Q: The target is a cupin domain protein from Alphaproteobacteria, annotated as (S)-ureidoglycine aminohydrolase, and the binder is a nanobody.

Target sequence: MIAFPDIISSSIAAEDWEPFEVGEVHMLRDDGDGKLSAGFWRATPEQAQGSTKVPCHQNEIVYIIHGHLTVETSGGEIHELKAGSCASFLKGSVNTWTVNEPTLEFFVYS

Starting nanobody: QVQLQESGGGLVQAGGSLRLSCAVSGSIFSNTVLGWYRQAPGKQREFVASISSGGTPYYRDSVKGRFTISRDNAKNTVYLQMNSLKPEDTAVYYCNAREVYEGSLKSGIRYWGQGTQVTVSS

Co-folded model of the target and the binder:
Amino acid sequence: MIAFPDIISSSIAAEDWEPFEVGEVHMLRDDGDGKLSAGFWRATPEQAQGSTKVPCHQNEIVYIIHGHLTVETSGGEIHELKAGSCASFLKGSVNTWTVNEPTLEFFVYS
Amino acid sequence: QVQLQESGGGLVQAGGSLRLSCAVSGSIFSNTVLGWYRQAPGKQREFVASISSGGTPYYRDSVKGRFTISRDNAKNTVYLQMNSLKPEDTAVYYCNAREVYEGSLKSGIRYWGQGTQVTVSS
């Protein structure tokens, strides 16, 4: 079984990015235990190609470091997330995401 | 439950080659990215290579041209061919499977193997 360190650190200057379904990710904590994972995600409008319906399989908190996301809830609420914005998403919700400009976020799943 | 089992590690002289294998068993969701990560003593785990279900590979810069990732979807196995090995490649190598959810932009559950030791002597 892989050993996971008590403390792990990184920054937005990290060079170790891996491709994701949309954009790229740099994981901070990714132990696979279902309790906590976190990392950085970045994407451009070209990579996201319009609006995407995104089911939330875990609770998620995001902090927008740079860029602009629009998140529309299933009920029609619109949330504009720009640099400095935080958002919390409950497991089981389905929201529509639009990447309006090159965006970088820190995210936590729990 | 998904289980991953690595094999093929060992001791090799610099310039040599090793081929790692990872057998993936259990239920896997419809779209899975397979990959290899490594951890040297006293360092944090780092990405080495990944391969999509469609066979598109991606490599960290330091291994590009020396390492080749491949997968056999019929056997649900991922391979890492490591050529021109250097002492700095010495690490425990971990297999990883990541689920890709329908419509997902970035999220997926990751599953880890137990690791296989690769030691490159000078």

How does the starting design sit?

A: All structures and binding outcomes here are computed predictions, not measurements. Numbering runs sequentially along each chain, without an antibody scheme.

In the binder's CDR3 loop, L105 lies against target V22, W41, T52, V54 and W97, while binder K106 reaches past aromatic rings to pair with target E60 and E105. Binder R110 forms salt bridges with target E18 and D30, and the framework covers the target's N-terminal stretch. Each round makes swaps in the best binder so far, the parent sequence.

Q: Does Y58->W in CDR2 do anything to binding at all?

A: Not really, it is predicted to be neutral, so the parent sequence stays. Tyrosine touches target E18 and P19, whereas tryptophan keeps only P19. The larger ring finds no extra partner.

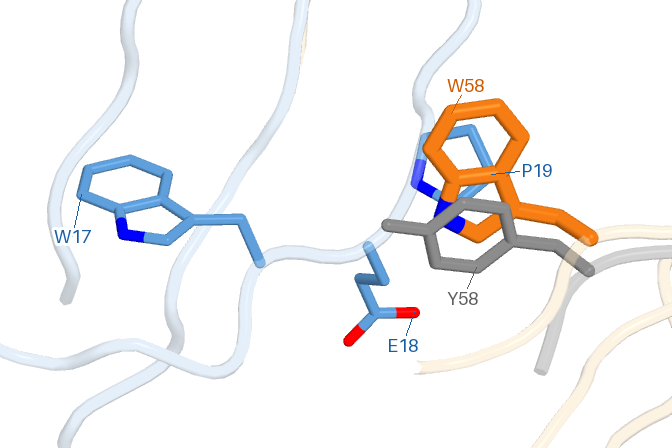
Y58->W beside target W17, E18 and P19, with the old side chain gray, the new one orange and target residues blue. Each close-up shows one of several predicted models, with close polar atoms joined by dashes; only those that persist from model to model count as bonds in the text.

Q: What would you expect L105->F to do to binding strength?

A: Probably strengthen it, and the swap is carried forward. Phenylalanine meets the same target residues as leucine, including W41 and W97, although a backbone hydrogen bond to target V22 disappears. The ring may fill this largely hydrophobic patch more fully.

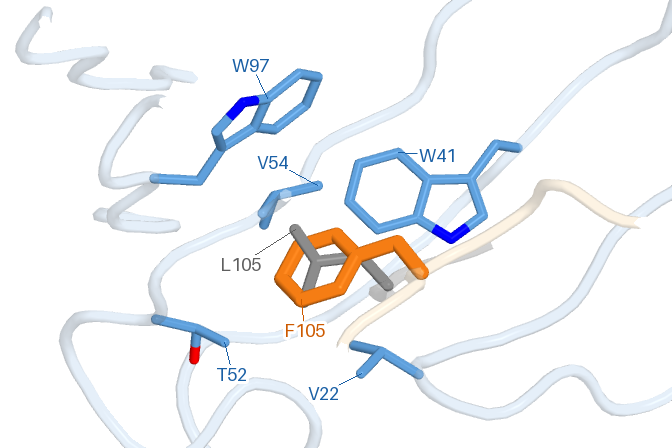
L105->F among target V22, W41, T52, V54 and W97.

Q: Does S107->W with R110->N, both in CDR3, weaken binding?

A: No, predicted binding looks unaffected, and neither is kept. Serine touches only target Y109, while tryptophan also spreads over target E18, F20, V25 and M27. Asparagine trades arginine's two salt bridges for a hydrogen bond to target D30. Added packing may offset the lost charge pairing.

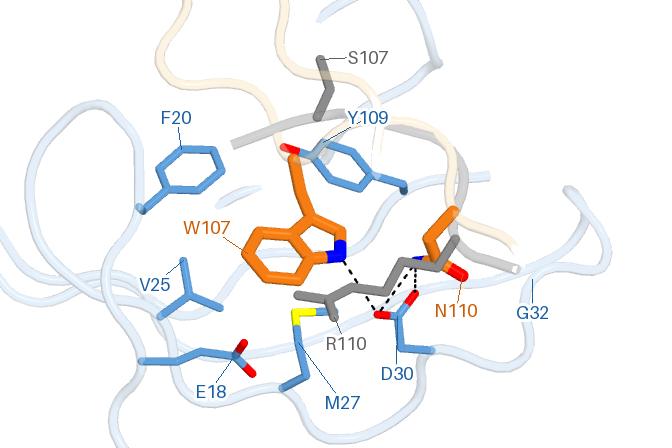
S107->W and R110->N with target E18, F20, V25, M27, D30 and Y109.

Q: Do R98->Y and S107->D weaken the interaction between binder and target?

A: No, the modelled interaction tightens, and both join the parent sequence. In CDR3, Y98 still rests on target F20 but lacks arginine's salt bridge to target E21. Aspartate keeps the contact with target Y109 and adds hydrogen bonds to target Q58 and the H57 backbone. Those bonds are a plausible cause, though neither swap is tested alone.

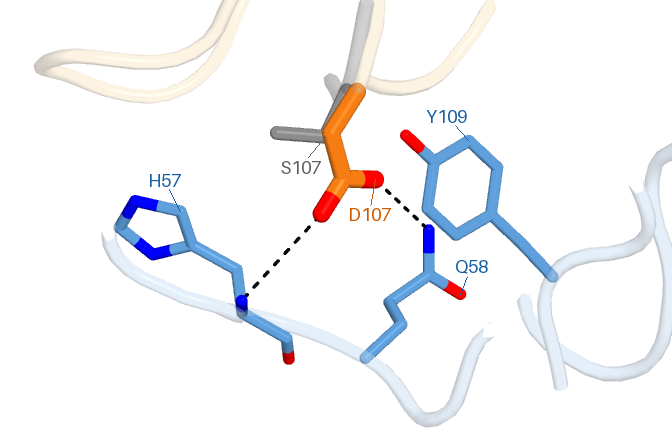
S107->D beside target H57, Q58 and Y109.

Q: Does the variant with D107->S and R110->K outperform the parent sequence?

A: No, it is predicted to underperform by a wide margin and is dropped. Serine gives up the hydrogen bonds to target H57 and Q58, while lysine preserves the salt bridges to target E18 and D30. That points toward position 107, without clearing the lysine.

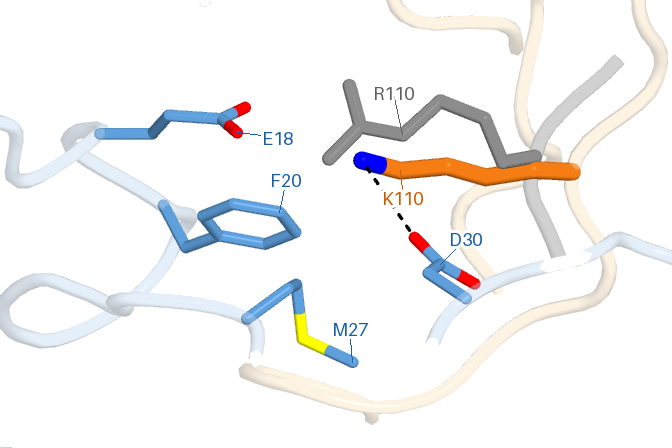
R110->K with target E18, F20, M27 and D30.

Q: Do Y101->R and E102->R in CDR3 do anything to binding?

A: Yes, they greatly weaken predicted binding, so neither stays. Binder position 101 keeps target H57 but loses Q58, and position 102 loses its backbone hydrogen bond to that histidine. Although the target site is rich in acids, neither arginine finds a salt bridge to repay these losses.

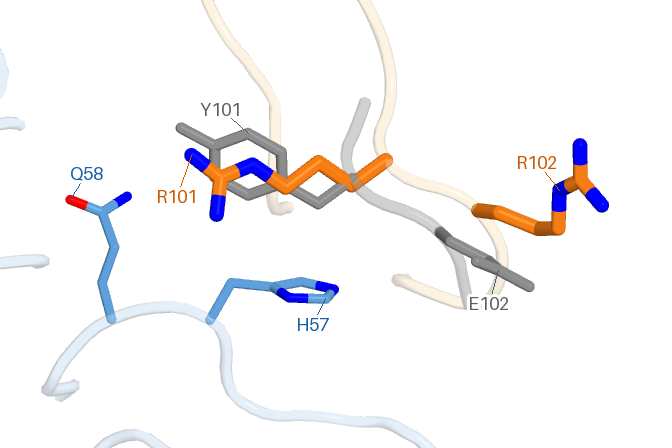
Y101->R and E102->R near target H57 and Q58.

Q: What would you expect from S104->T together with R110->D?

A: Probably much weaker binding, and the pair is discarded. In the parent sequence, S104 in CDR3 only grazes target V54, P55 and H57, while binder R110 pairs with target E18 and D30. The variant cannot be placed reliably, so its contacts are unknown. Repulsion between the new aspartate and those acids is a reasonable guess.

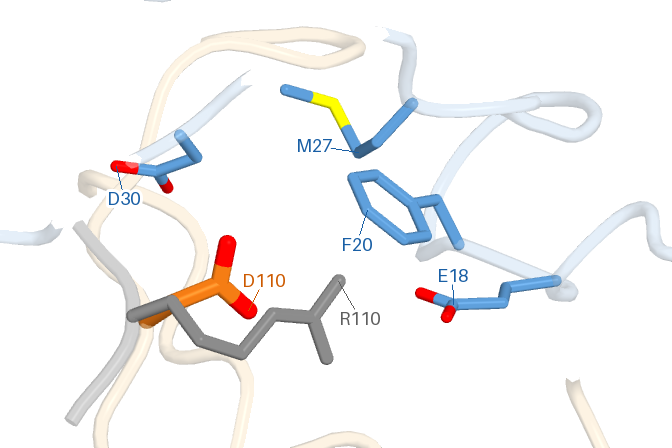
R110->D with target E18, F20, M27 and D30.

Q: Does F105->D with D107->E weaken binding?

A: No, binding looks unchanged in the prediction, and the parent sequence stands. Aspartate retains only target V54 from the hydrophobic patch. The longer glutamate, however, lies against target H57 and Q58 and hydrogen bonds to the backbone and side chain of each. A gain at 107 may be masking a loss at 105.

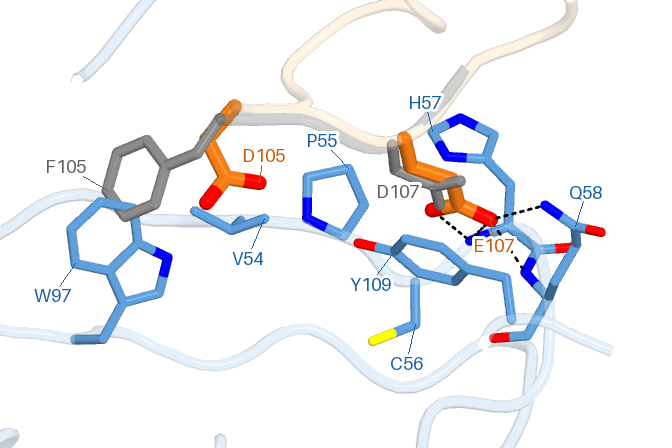
F105->D and D107->E with target V54, H57, Q58, W97 and Y109.

Q: Do K106->R and R110->K weaken the interaction?

A: Yes, the computed interaction is far weaker, and both are rejected. Arginine at 106 still pairs with target E60 and E105 but loses lysine's hydrogen bond to target Y109. Lysine at 110 holds target D30 and lets go of E18. Both swaps conserve charge, so side-chain shape probably matters at one or both positions.

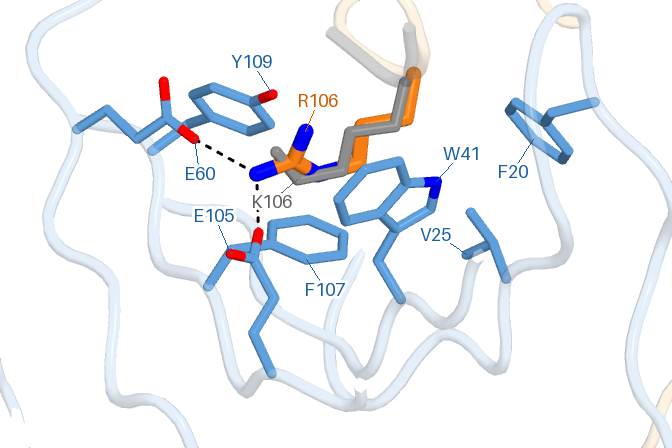
K106->R among target F20, W41, E60, E105, F107 and Y109.

Q: Does the CDR2 variant with S52->N and P57->A outperform the parent sequence?

A: Yes, it is predicted to bind better and becomes the parent sequence. Serine has no stable partner, whereas asparagine sits against target P19 and hydrogen bonds to the backbone of target F20. Binder V33, S50 and T56 also settle onto target F20, E18 and P19, respectively. Position 57 makes no lasting contact either way, but removing proline might help the loop adjust.

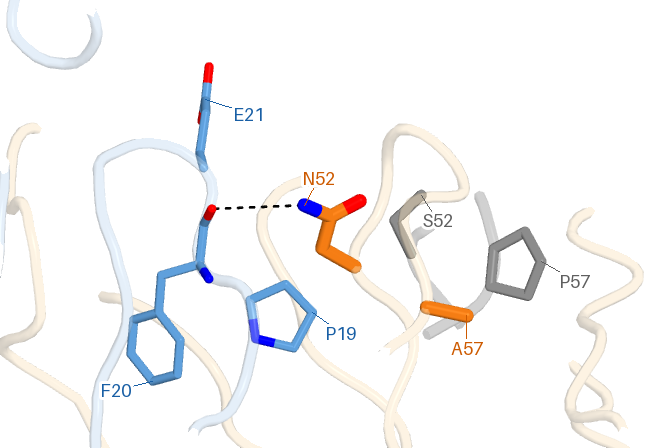
S52->N and P57->A with target P19, F20 and E21.

Q: Does N52->T with D107->S do anything to binding?

A: Yes, it sharply weakens modelled binding and is not kept. Threonine loses asparagine's hold on target P19 and F20, and the contacts from binder V33, S50 and T56 go too. Serine still hydrogen bonds to target Q58 but no longer to the backbone of H57 or Q58. Both loops seem to lose their grip on the target's main chain.

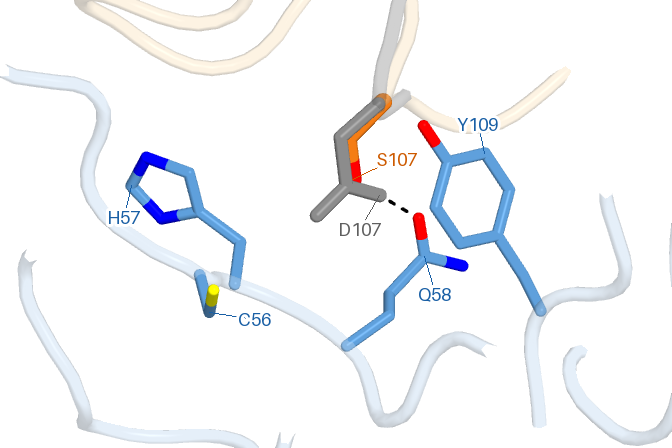
D107->S beside target C56, H57, Q58 and Y109.

Q: What would you expect E102->L and D107->L to do?

A: Probably weaken binding greatly, so the parent sequence is unchanged. Position 102 loses its backbone hydrogen bond to target H57. Leucine at 107 meets target F20 and M27 instead of H57 and Q58, and the binder shifts its pose. Hydrophobic contact here apparently does not replace the polar links.

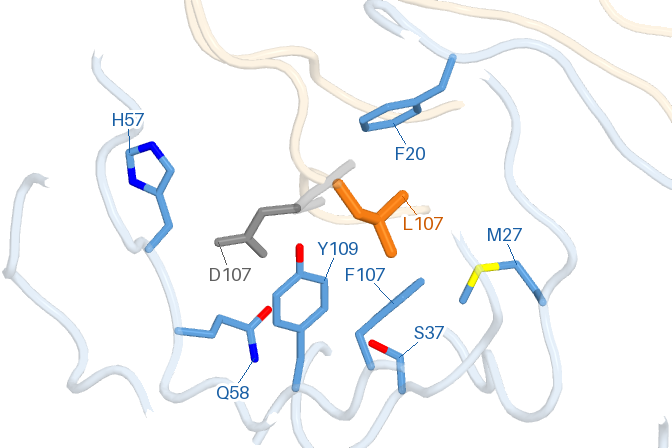
D107->L with target F20, M27, H57, Q58 and Y109.

Q: Does N52->S with K106->R weaken binding?

A: Yes, predicted binding falls steeply, and neither is retained. Serine loses target P19 and F20. Arginine keeps both salt bridges and the hydrogen bond to target Y109, though it stops packing against that ring. The CDR2 loss probably contributes, and the bulkier arginine may also fit less well.

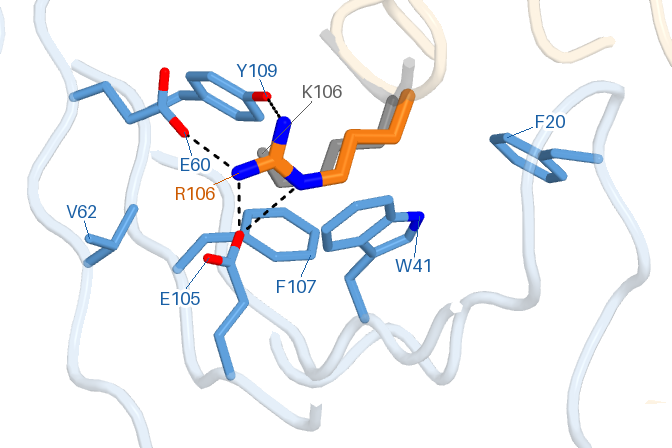
K106->R with target F20, W41, E60, V62, E105, F107 and Y109.

Q: Do N52->S and S104->T weaken the interaction?

A: Yes, the interaction is predicted to weaken, and the pair is set aside. Threonine packs against target V54 and P55, which serine only brushes, but position 52 again loses its hydrogen bond to target F20. The added methyl group seems not to cover that cost.

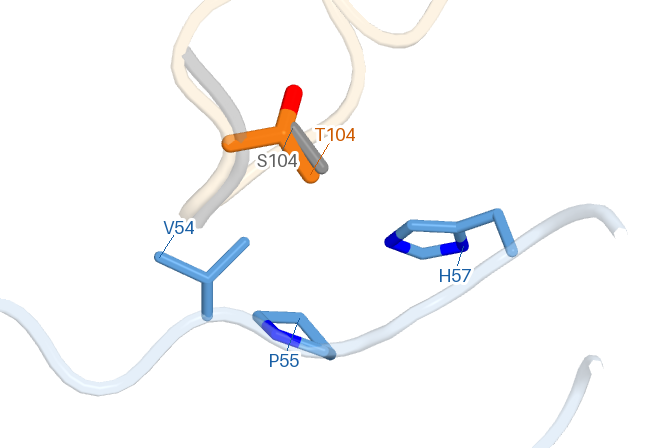
S104->T beside target V54, P55 and H57.

Q: Does the S50->K variant outperform the parent sequence?

A: No, it is predicted to bind far less well and is dropped. In CDR2, serine rests against target E18, and lysine adds a salt bridge to it and a hydrogen bond to the target P19 backbone. Those gains do not explain the result. Binder V33, R45 and F47 lose contact with target F20, F4 and D16, respectively, so the long side chain may disturb the surrounding fit.

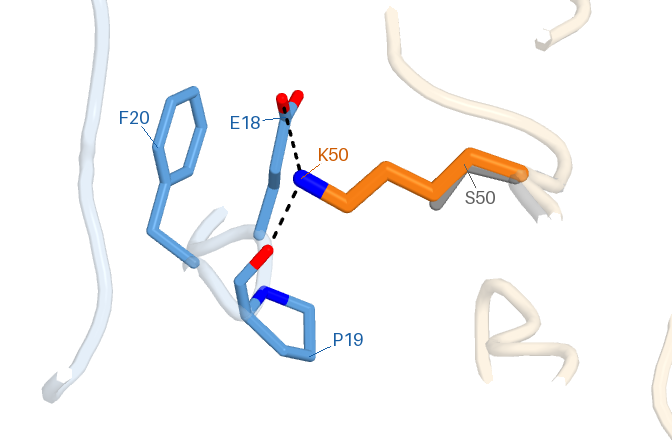
S50->K near target E18, P19 and F20, with the old binder laid onto the new pose.

Q: Does Y101->M do anything to binding?

A: Yes, it greatly weakens computed binding, so tyrosine stays. Methionine touches target H57 but misses Q58, as arginine does at this position, and binder N52 loses its hydrogen bond to target F20. The ring may span both target residues and help steady the whole pose.

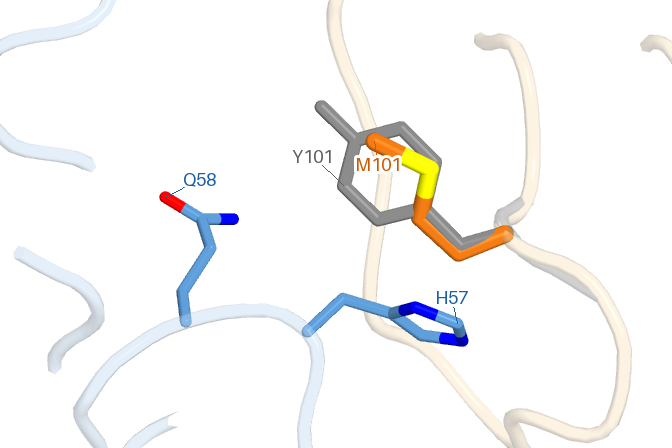
Y101->M beside target H57 and Q58.

Q: Which design comes out best overall?

A: The one carrying S52->N, P57->A, R98->Y, L105->F and S107->D. It is predicted to bind far better than the start, with a confidently modelled interface.

Final nanobody: QVQLQESGGGLVQAGGSLRLSCAVSGSIFSNTVLGWYRQAPGKQREFVASINSGGTAYYRDSVKGRFTISRDNAKNTVYLQMNSLKPEDTAVYYCNAYEVYEGSFKDGIRYWGQGTQVTVSS

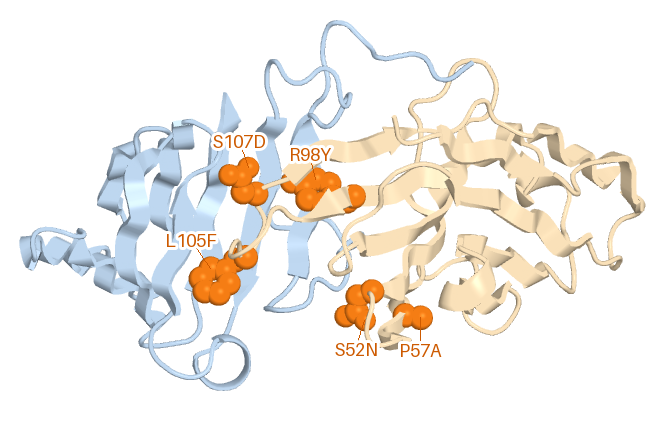
The final complex, with the target pale blue, the binder pale orange and side chains that differ from the start as orange spheres.

Q: What does this target want from a binder?

A: The predictions favor a CDR3 with phenylalanine at 105 against target W41 and W97, lysine at 106 reaching target E60 and E105, and arginine at 110 pairing with target E18 and D30. At target H57 and Q58, they favor tyrosine at binder 101 and an acidic hydrogen bond acceptor at 107. In CDR2, they prefer a small residue at 50 and asparagine at 52 for the target F20 backbone, while framework residues such as W112 cover target I2 and F4.

They disfavor lysine at binder 50 and methionine at 101. With less certainty, because the swaps come in pairs, they also argue against arginine at 106, aspartate at 110, and replacing D107 with serine or leucine. On this acidic surface, positive charge seems useful only where the side chain also fits.